# Shaping a minibinder for an alpha fucosidase A-like domain

The starting design is a 91-residue minibinder that lays one strand alongside a target strand and rests its fourth helix nearby. Its target is an alpha fucosidase A-like C-terminal domain-containing protein from Actinomycetes, possibly just one domain of it.

Starting binder: SRRYYERRRPEFEAAAARLTAEHAESPEEARRLRRGLRSMREALARGVRLYVNGRPTPFSAEGDPEAQVRAAFEWYDSDPEFREAFLRAAQ

Target: MGGPAAALEMILYSRPGVIELLPALPRAWAAKGSVRGIGARGGFEVDLSWRDGKAYAATVRSVGGTATELRAGDFRKRLTLKAGQTVTVRIP

Co-folded model of the target and the binder:
Amino acid sequence: MGGPAAALEMILYSRPGVIELLPALPRAWAAKGSVRGIGARGGFEVDLSWRDGKAYAATVRSVGGTATELRAGDFRKRLTLKAGQTVTVRIP
Amino acid sequence: SRRYYERRRPEFEAAAARLTAEHAESPEEARRLRRGLRSMREALARGVRLYVNGRPTPFSAEGDPEAQVRAAFEWYDSDPEFREAFLRAAQ
Repeated sequence: MGGPAAALEMILYSRPGVIELLPALPRAWAAKGSVRGIGARGGFEVDLSWRDGKAYAATVRSVGGTATELRAGDFRKRLTLKAGQTVTVRIP
Repeated sequence: SRRYYERRRPEFEAAAARLTAEHAESPEEARRLRRGLRSMREALARGVRLYVNGRPTPFSAEGDPEAQVRAAFEWYDSDPEFREAFLRAAQ
């Protein structure tokens, strides 16, 4: 398990069919931040931005994956993508 | 780019070795820091970028490999959450 993977797992967790944003965001990092290009299981790459401990936007790019459920706190959204498609999701 | 990171790997390894030796308080810490630095570079080479509290992190460093390694140590010394994650990756 490579080093950045441990830090990145605090920002994004994934398994086939699920992408969870900010599952363990440290309080010291909560004010604001962003990550780009983080890999997610199931064949996706994700960018996300947060403020005050909450994700407010995510971009999901297919790198072969076609379906997943995006989760952020209580927010859930099922995504269906064509291979190579990018979807941007605003999170209330 | 991947080609950029591959061409500059020897430069990165040299900086990592030197700066880790100057920073680490034990041989075990030096080994953990070196593994963490390599993992950081692998993520950078794959295109991962991370910004926290309006500040660039080592996953956002621009410039030569020495600058990237120095930024990592700066965060390691000043951010406990980054330090913990950095050291976990060395396992």

Binder R49, Y51 and N53 form backbone hydrogen bonds with target R36, S34 and K32, respectively. Between them, binder L50 lies against target I11 and V35, and binder V52 against target W29, which also hydrogen-bonds to binder D79.

Every structure and outcome here is computed, with nothing measured at the bench. Each variant is made from and compared with the current lead, the best design so far. Residues belong to the binder unless marked as the target's.

## G to Q at position 47, V to E at position 52

What do polar swaps in and beside the strand do?

They bring a large predicted loss, and the binder cannot be reliably placed. G47 only grazes target R36 and G37, while V52 rests on target W29. A charge against that ring may be costly, though losing glycine's flexibility could also matter.

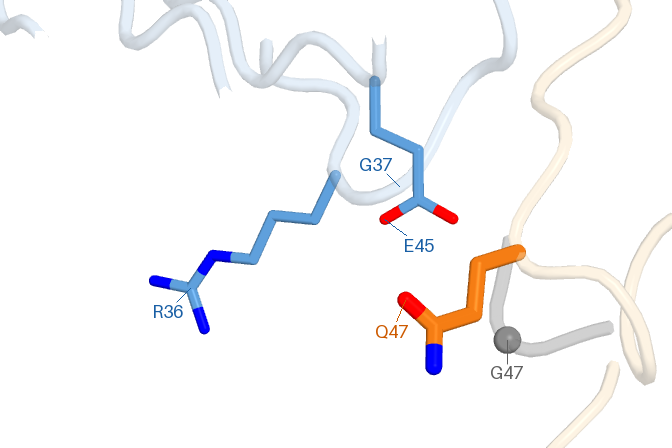
G to Q at position 47, overlaid on the earlier pose near target R36, G37 and E45, with the old side chain gray, the new orange and the target blue. Only one of the repeated predictions is pictured each time, with dashes for its possible hydrogen bonds; the text follows the consensus of the predictions, so the two can differ.

## S to A at position 39, F to L at position 73, E to D at position 81

How do smaller side chains in three helices fare?

Predicted affinity increases, and this variant becomes the current lead. A39 settles against target G3 and P4, where serine made only glancing contact. D81 keeps target P26 and adds target W29, while position 73 stays off the interface. Elsewhere, A89 gains a backbone hydrogen bond to target G3. The helices may fit more closely, but no single swap can take the credit.

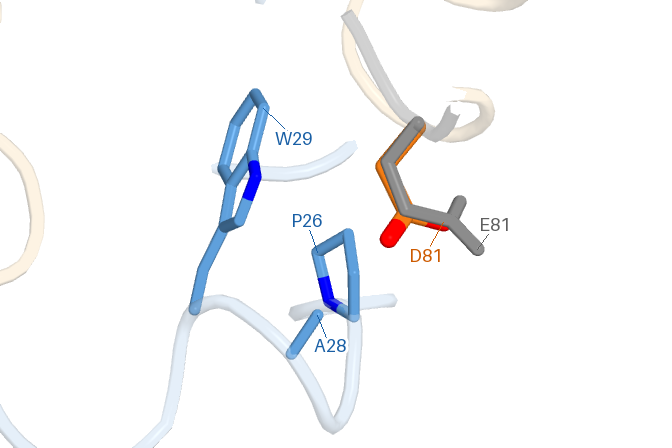
E to D at position 81, with target P26, A28 and W29.

## A to M at position 39, R to A at position 88

What if one helix side chain grows while another shrinks?

The variant underperforms badly in silico. M39 still meets target G3 and P4, but A88 gives up arginine's contact with target A6, and A89 loses its bond to target G3. Either swap might unsettle the fourth helix.

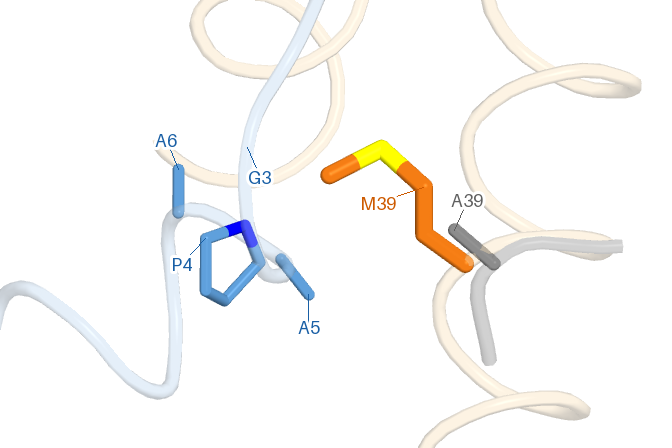
A to M at position 39, with target G3, P4, A5 and A6.

## A to L at position 39, V to L at position 52, Q to S at position 91

What comes of two leucines and a terminal serine?

Predicted affinity decreases sharply. L39 leaves target G3 and P4, S91 drops a faint terminal contact, and the bond from A89 to target G3 disappears. L52 preserves valine's contacts with target W29 and W50, so bulk at position 39 is the likelier cause.

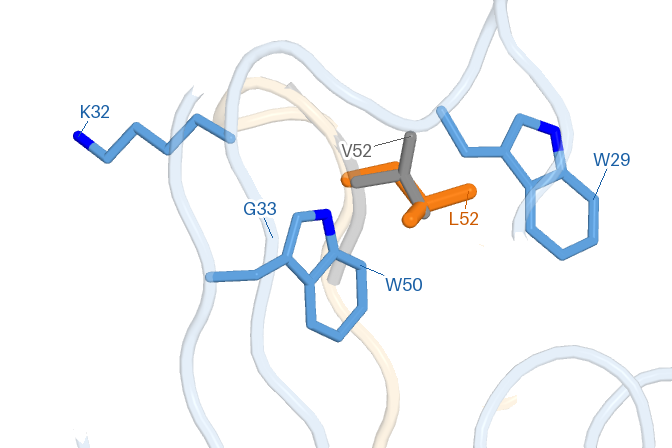
V to L at position 52, with target W29 and W50.

## Y to D at position 51, N to G at position 53

Do side chains matter where the backbones pair?

This variant is a much poorer predicted binder. The backbone bonds survive, but glycine cannot reproduce the N53 side-chain bond to the backbone of target A28. The binder shifts, and A39 parts from target G3 and P4. The original side chains may help set its orientation.

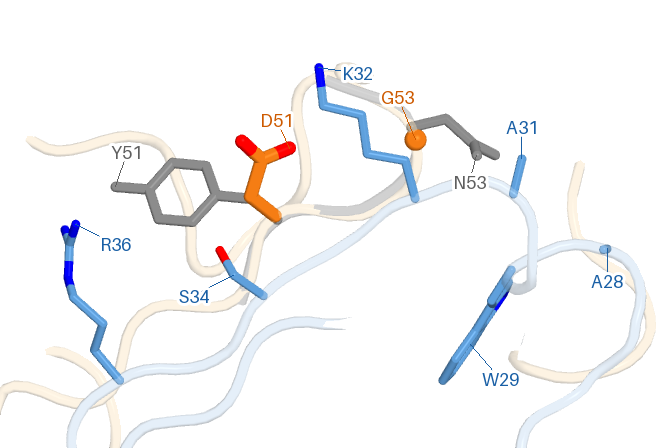
Y to D at position 51 and N to G at position 53, with target A28, K32, S34 and R36.

## V to L at position 52, G to M at position 54, F to Y at position 59

How are larger residues in and after the strand received?

Predicted affinity is about unchanged, so the current lead stays. L52 covers target W29 and W50 as valine does, suggesting that either fits. M54 adds packing against target K32, perhaps offset as Y59 loses target A7 and N53 loses its bond to target A28.

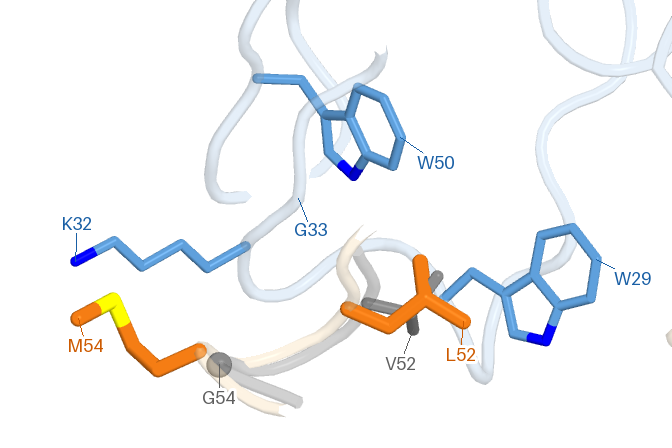
V to L at position 52 and G to M at position 54, with target W29, K32 and W50.

## R to L at position 46, D to H at position 81, R to T at position 88

What follows from replacing three charged helix residues?

The combination is computed to be strongly unfavorable, leaving no dependable binding arrangement. In the current lead, D81 sits against target P26 and W29, R88 meets target A6, and R46 skims target P4. Histidine may fit poorly in aspartate's place, but its effect is not isolated.

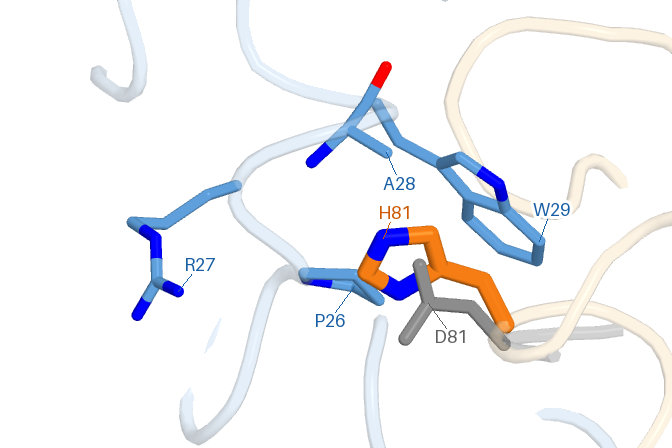
D to H at position 81, overlaid on the earlier pose near target P26 and W29.

## L to Y at position 50, Y to E at position 51

What happens with a ring and an acid in mid-strand?

A large predicted loss follows. Position 50 loses target W29 and V35, and position 51 loses its backbone bond to target S34. The binder moves, and a new salt bridge from D81 to target R27 apparently cannot compensate. Tyrosine may be too bulky for leucine's niche.

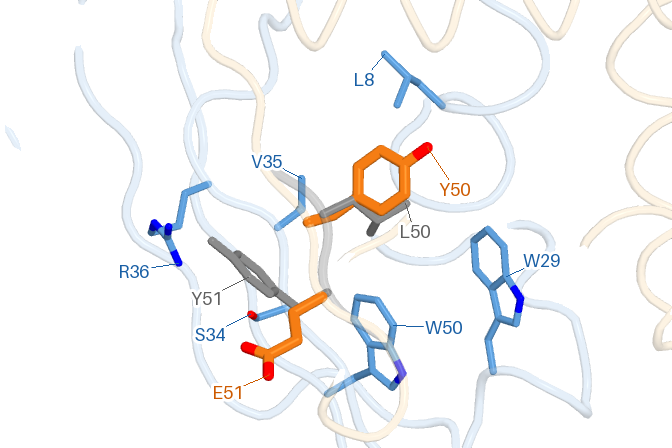
L to Y at position 50 and Y to E at position 51, with target W29, S34 and V35.

## V to D at position 48, G to F at position 54, F to I at position 82

How does the design respond to two loop swaps and a helix swap?

It underperforms severely in silico, with no trustworthy placement. All three original residues touch the target only lightly, so contacts explain little. One possibility is that aspartate is poorly accommodated near nonpolar target L8, V35 and I38.

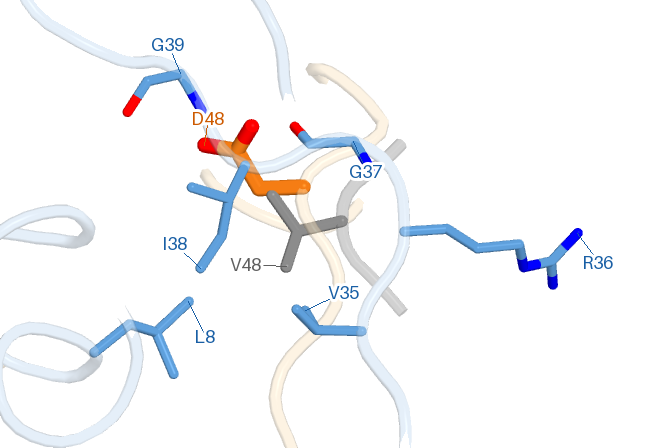
V to D at position 48, overlaid on the earlier pose near target L8, V35 and I38.

## T to V at position 20, S to G at position 60, D to S at position 64

What do swaps in the first helix and a loop bring?

They yield a predicted gain and are carried into the current lead. None of these positions steadily contacts the target before or after. Elsewhere, A43 gains target P4, while F59 loses target L8 and A85 loses target M10. The benefit is presumably indirect.

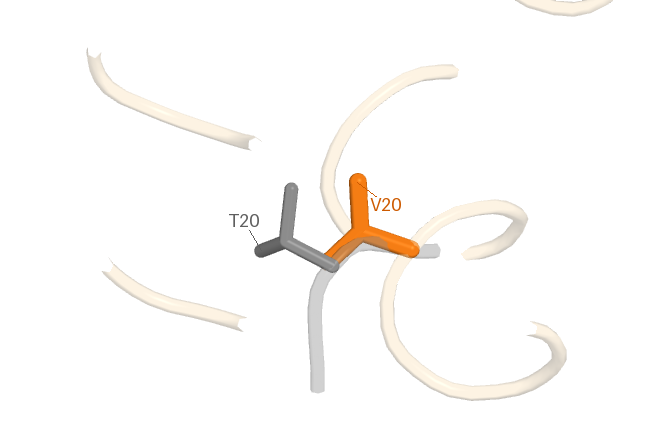
T to V at position 20, with no target residue near enough to draw.

## R to M at position 49, A to I at position 85, Q to M at position 91

What is the effect of more hydrophobic surface?

Predicted affinity decreases. M49 keeps the backbone bond to target R36, and I85 reaches beyond target A7 to target L8, M10 and W29. However, M91 loses a faint contact, A39 loses target P4, and A89 loses its bond to target G3. Extra packing in one spot may displace contacts nearby.

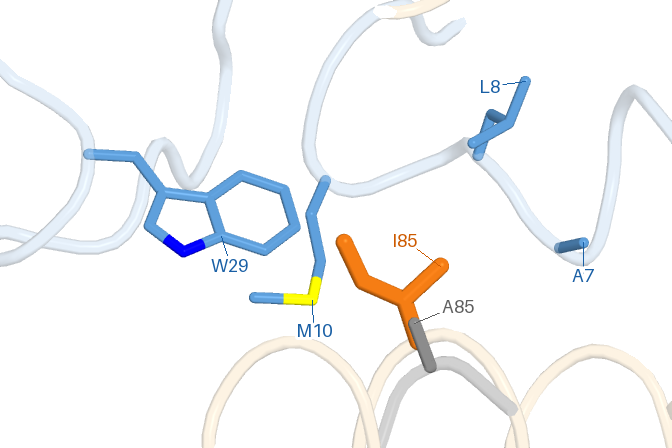
A to I at position 85, with target A7, L8, M10 and W29.

## R to I at position 49, L to H at position 50, V to S at position 52

What if the strand's polarity pattern is rearranged?

The result is a far poorer predicted binder whose position is uncertain. In the current lead, L50 nestles among target I11, W29, V35 and W50, and V52 shares those tryptophans. Polar replacements probably cover this oily patch poorly.

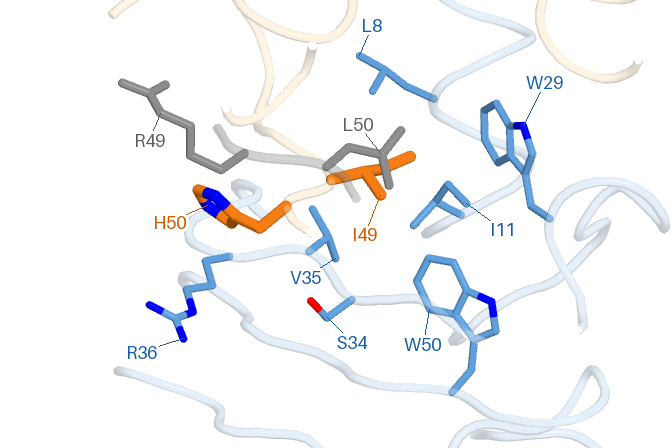
L to H at position 50 and R to I at position 49, with target I11, W29, V35, R36 and W50.

## R to K at position 49, L to N at position 50, D to R at position 79

How do two strand swaps combine with a charge reversal?

The predicted loss is large, and no convincing complex emerges. Lysine resembles arginine, so suspicion falls on the other swaps. N50 puts an amide where leucine met nonpolar residues, and the R79 side chain cannot accept a hydrogen bond from target W29 as aspartate can.

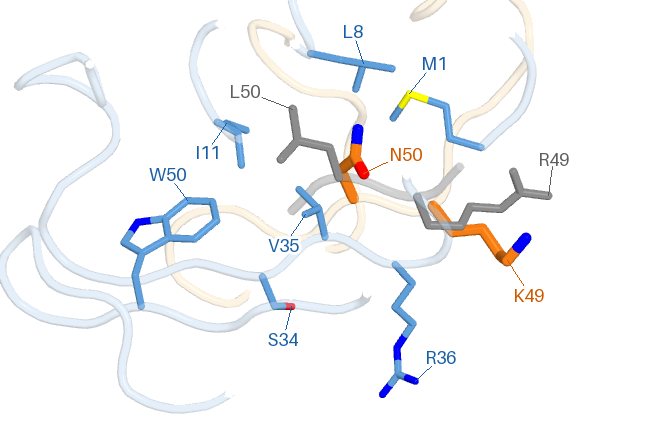
L to N at position 50 and R to K at position 49, with target I11, V35, R36 and W50.

## G to A at position 36, L to K at position 44

What do two swaps within the second helix do?

This variant outperforms the current lead in silico and replaces it. Neither position has lasting target contact, before or after. Elsewhere, Y51 now lies against target R36 and hydrogen-bonds to it, and A85 regains target M10, although F59 loses target A7 and R88 loses target A6. Alanine may steady the helix, but the swaps are not tested separately.

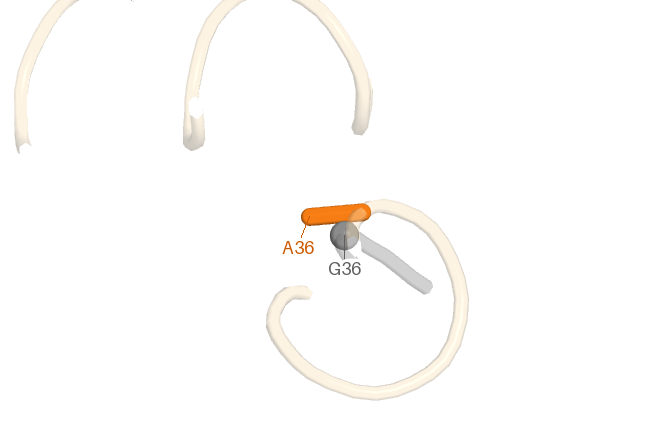
G to A at position 36, with no target residue within drawing range.

## R to G at position 9, Y to S at position 51

What comes of trimming two large side chains?

The pair is computed to be unfavorable. S51 keeps the backbone bond to target S34 but loses tyrosine's hold on target R36, a plausible cause. Q91 also loses a backbone bond to target G2. Position 9 stays off the interface, though glycine could loosen its helix.

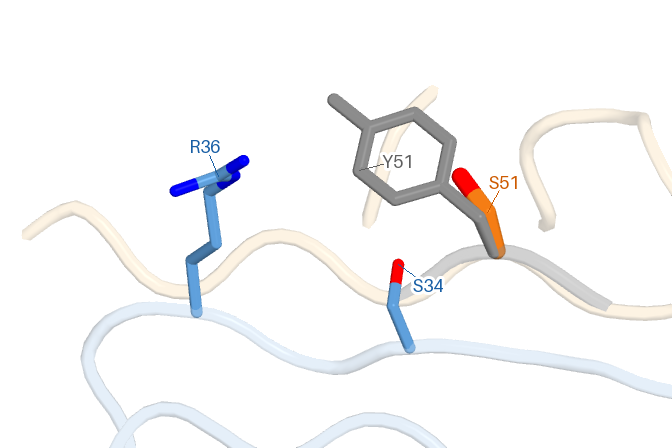
Y to S at position 51, with target S34 and R36.

## N to I at position 53, F to M at position 82, A to S at position 89

How do swaps just past the strand and in the fourth helix play out?

Predicted affinity decreases steeply. I53 keeps the backbone bond to target K32 but trades the bond to target A28 for packing against target A31 and K32. M82 gains packing against target P26 and W29, while S89 meets target A6 instead of bonding to target G3. The added packing seems not to repay the lost hydrogen bonds.

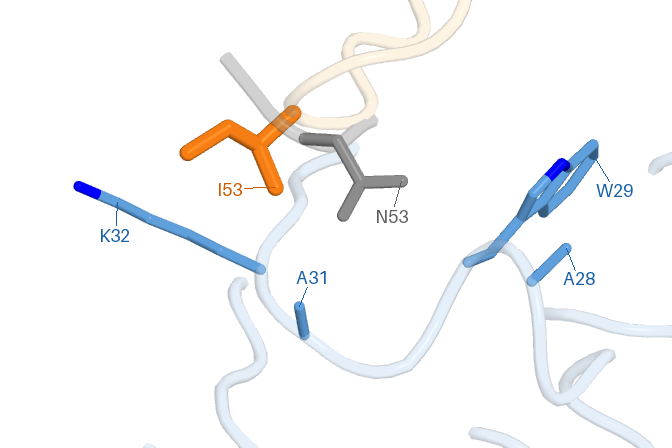
N to I at position 53, with target A28, W29, A31 and K32.

## The resulting design and what the target favors

The best design overall is a far better predicted binder than the start. It carries V20, A36, A39, K44, G60, S64, L73 and D81.

Final binder: SRRYYERRRPEFEAAAARLVAEHAESPEEARRLRRALRAMREAKARGVRLYVNGRPTPFGAEGSPEAQVRAALEWYDSDPDFREAFLRAAQ

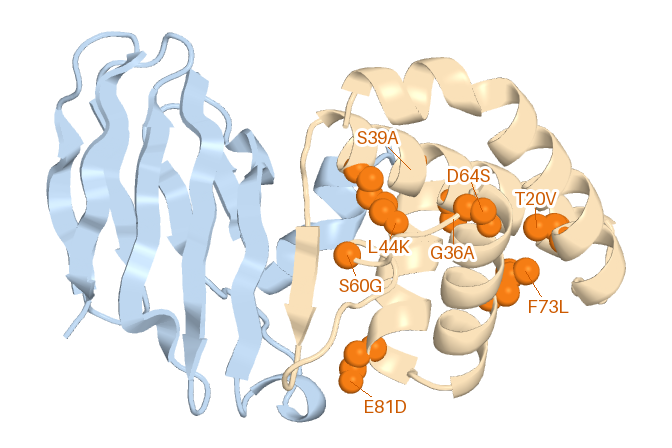
The whole final complex, with the target pale blue, the binder pale orange and side chains that differ from the start as orange spheres.

The predictions favor a strand that pairs with the target backbone through positions 49, 51 and 53 and presents aliphatic side chains to target W29, V35 and W50. That means leucine at 50 and valine, or possibly leucine, at 52. Around this core, they favor tyrosine at 51 for target R36, asparagine at 53 for target A28, and aspartates at 79 and 81 beside target W29.

Near the target's N terminus, small residues appear to suit best, with alanines at 39, 43, 85 and 89 and a backbone bond from 89 to target G3. The predictions argue against polar residues at 48, 50 and 52, bulk at 39, and extra packing bought at the cost of hydrogen bonds. Because every variant combines swaps, these preferences for individual positions remain inferences.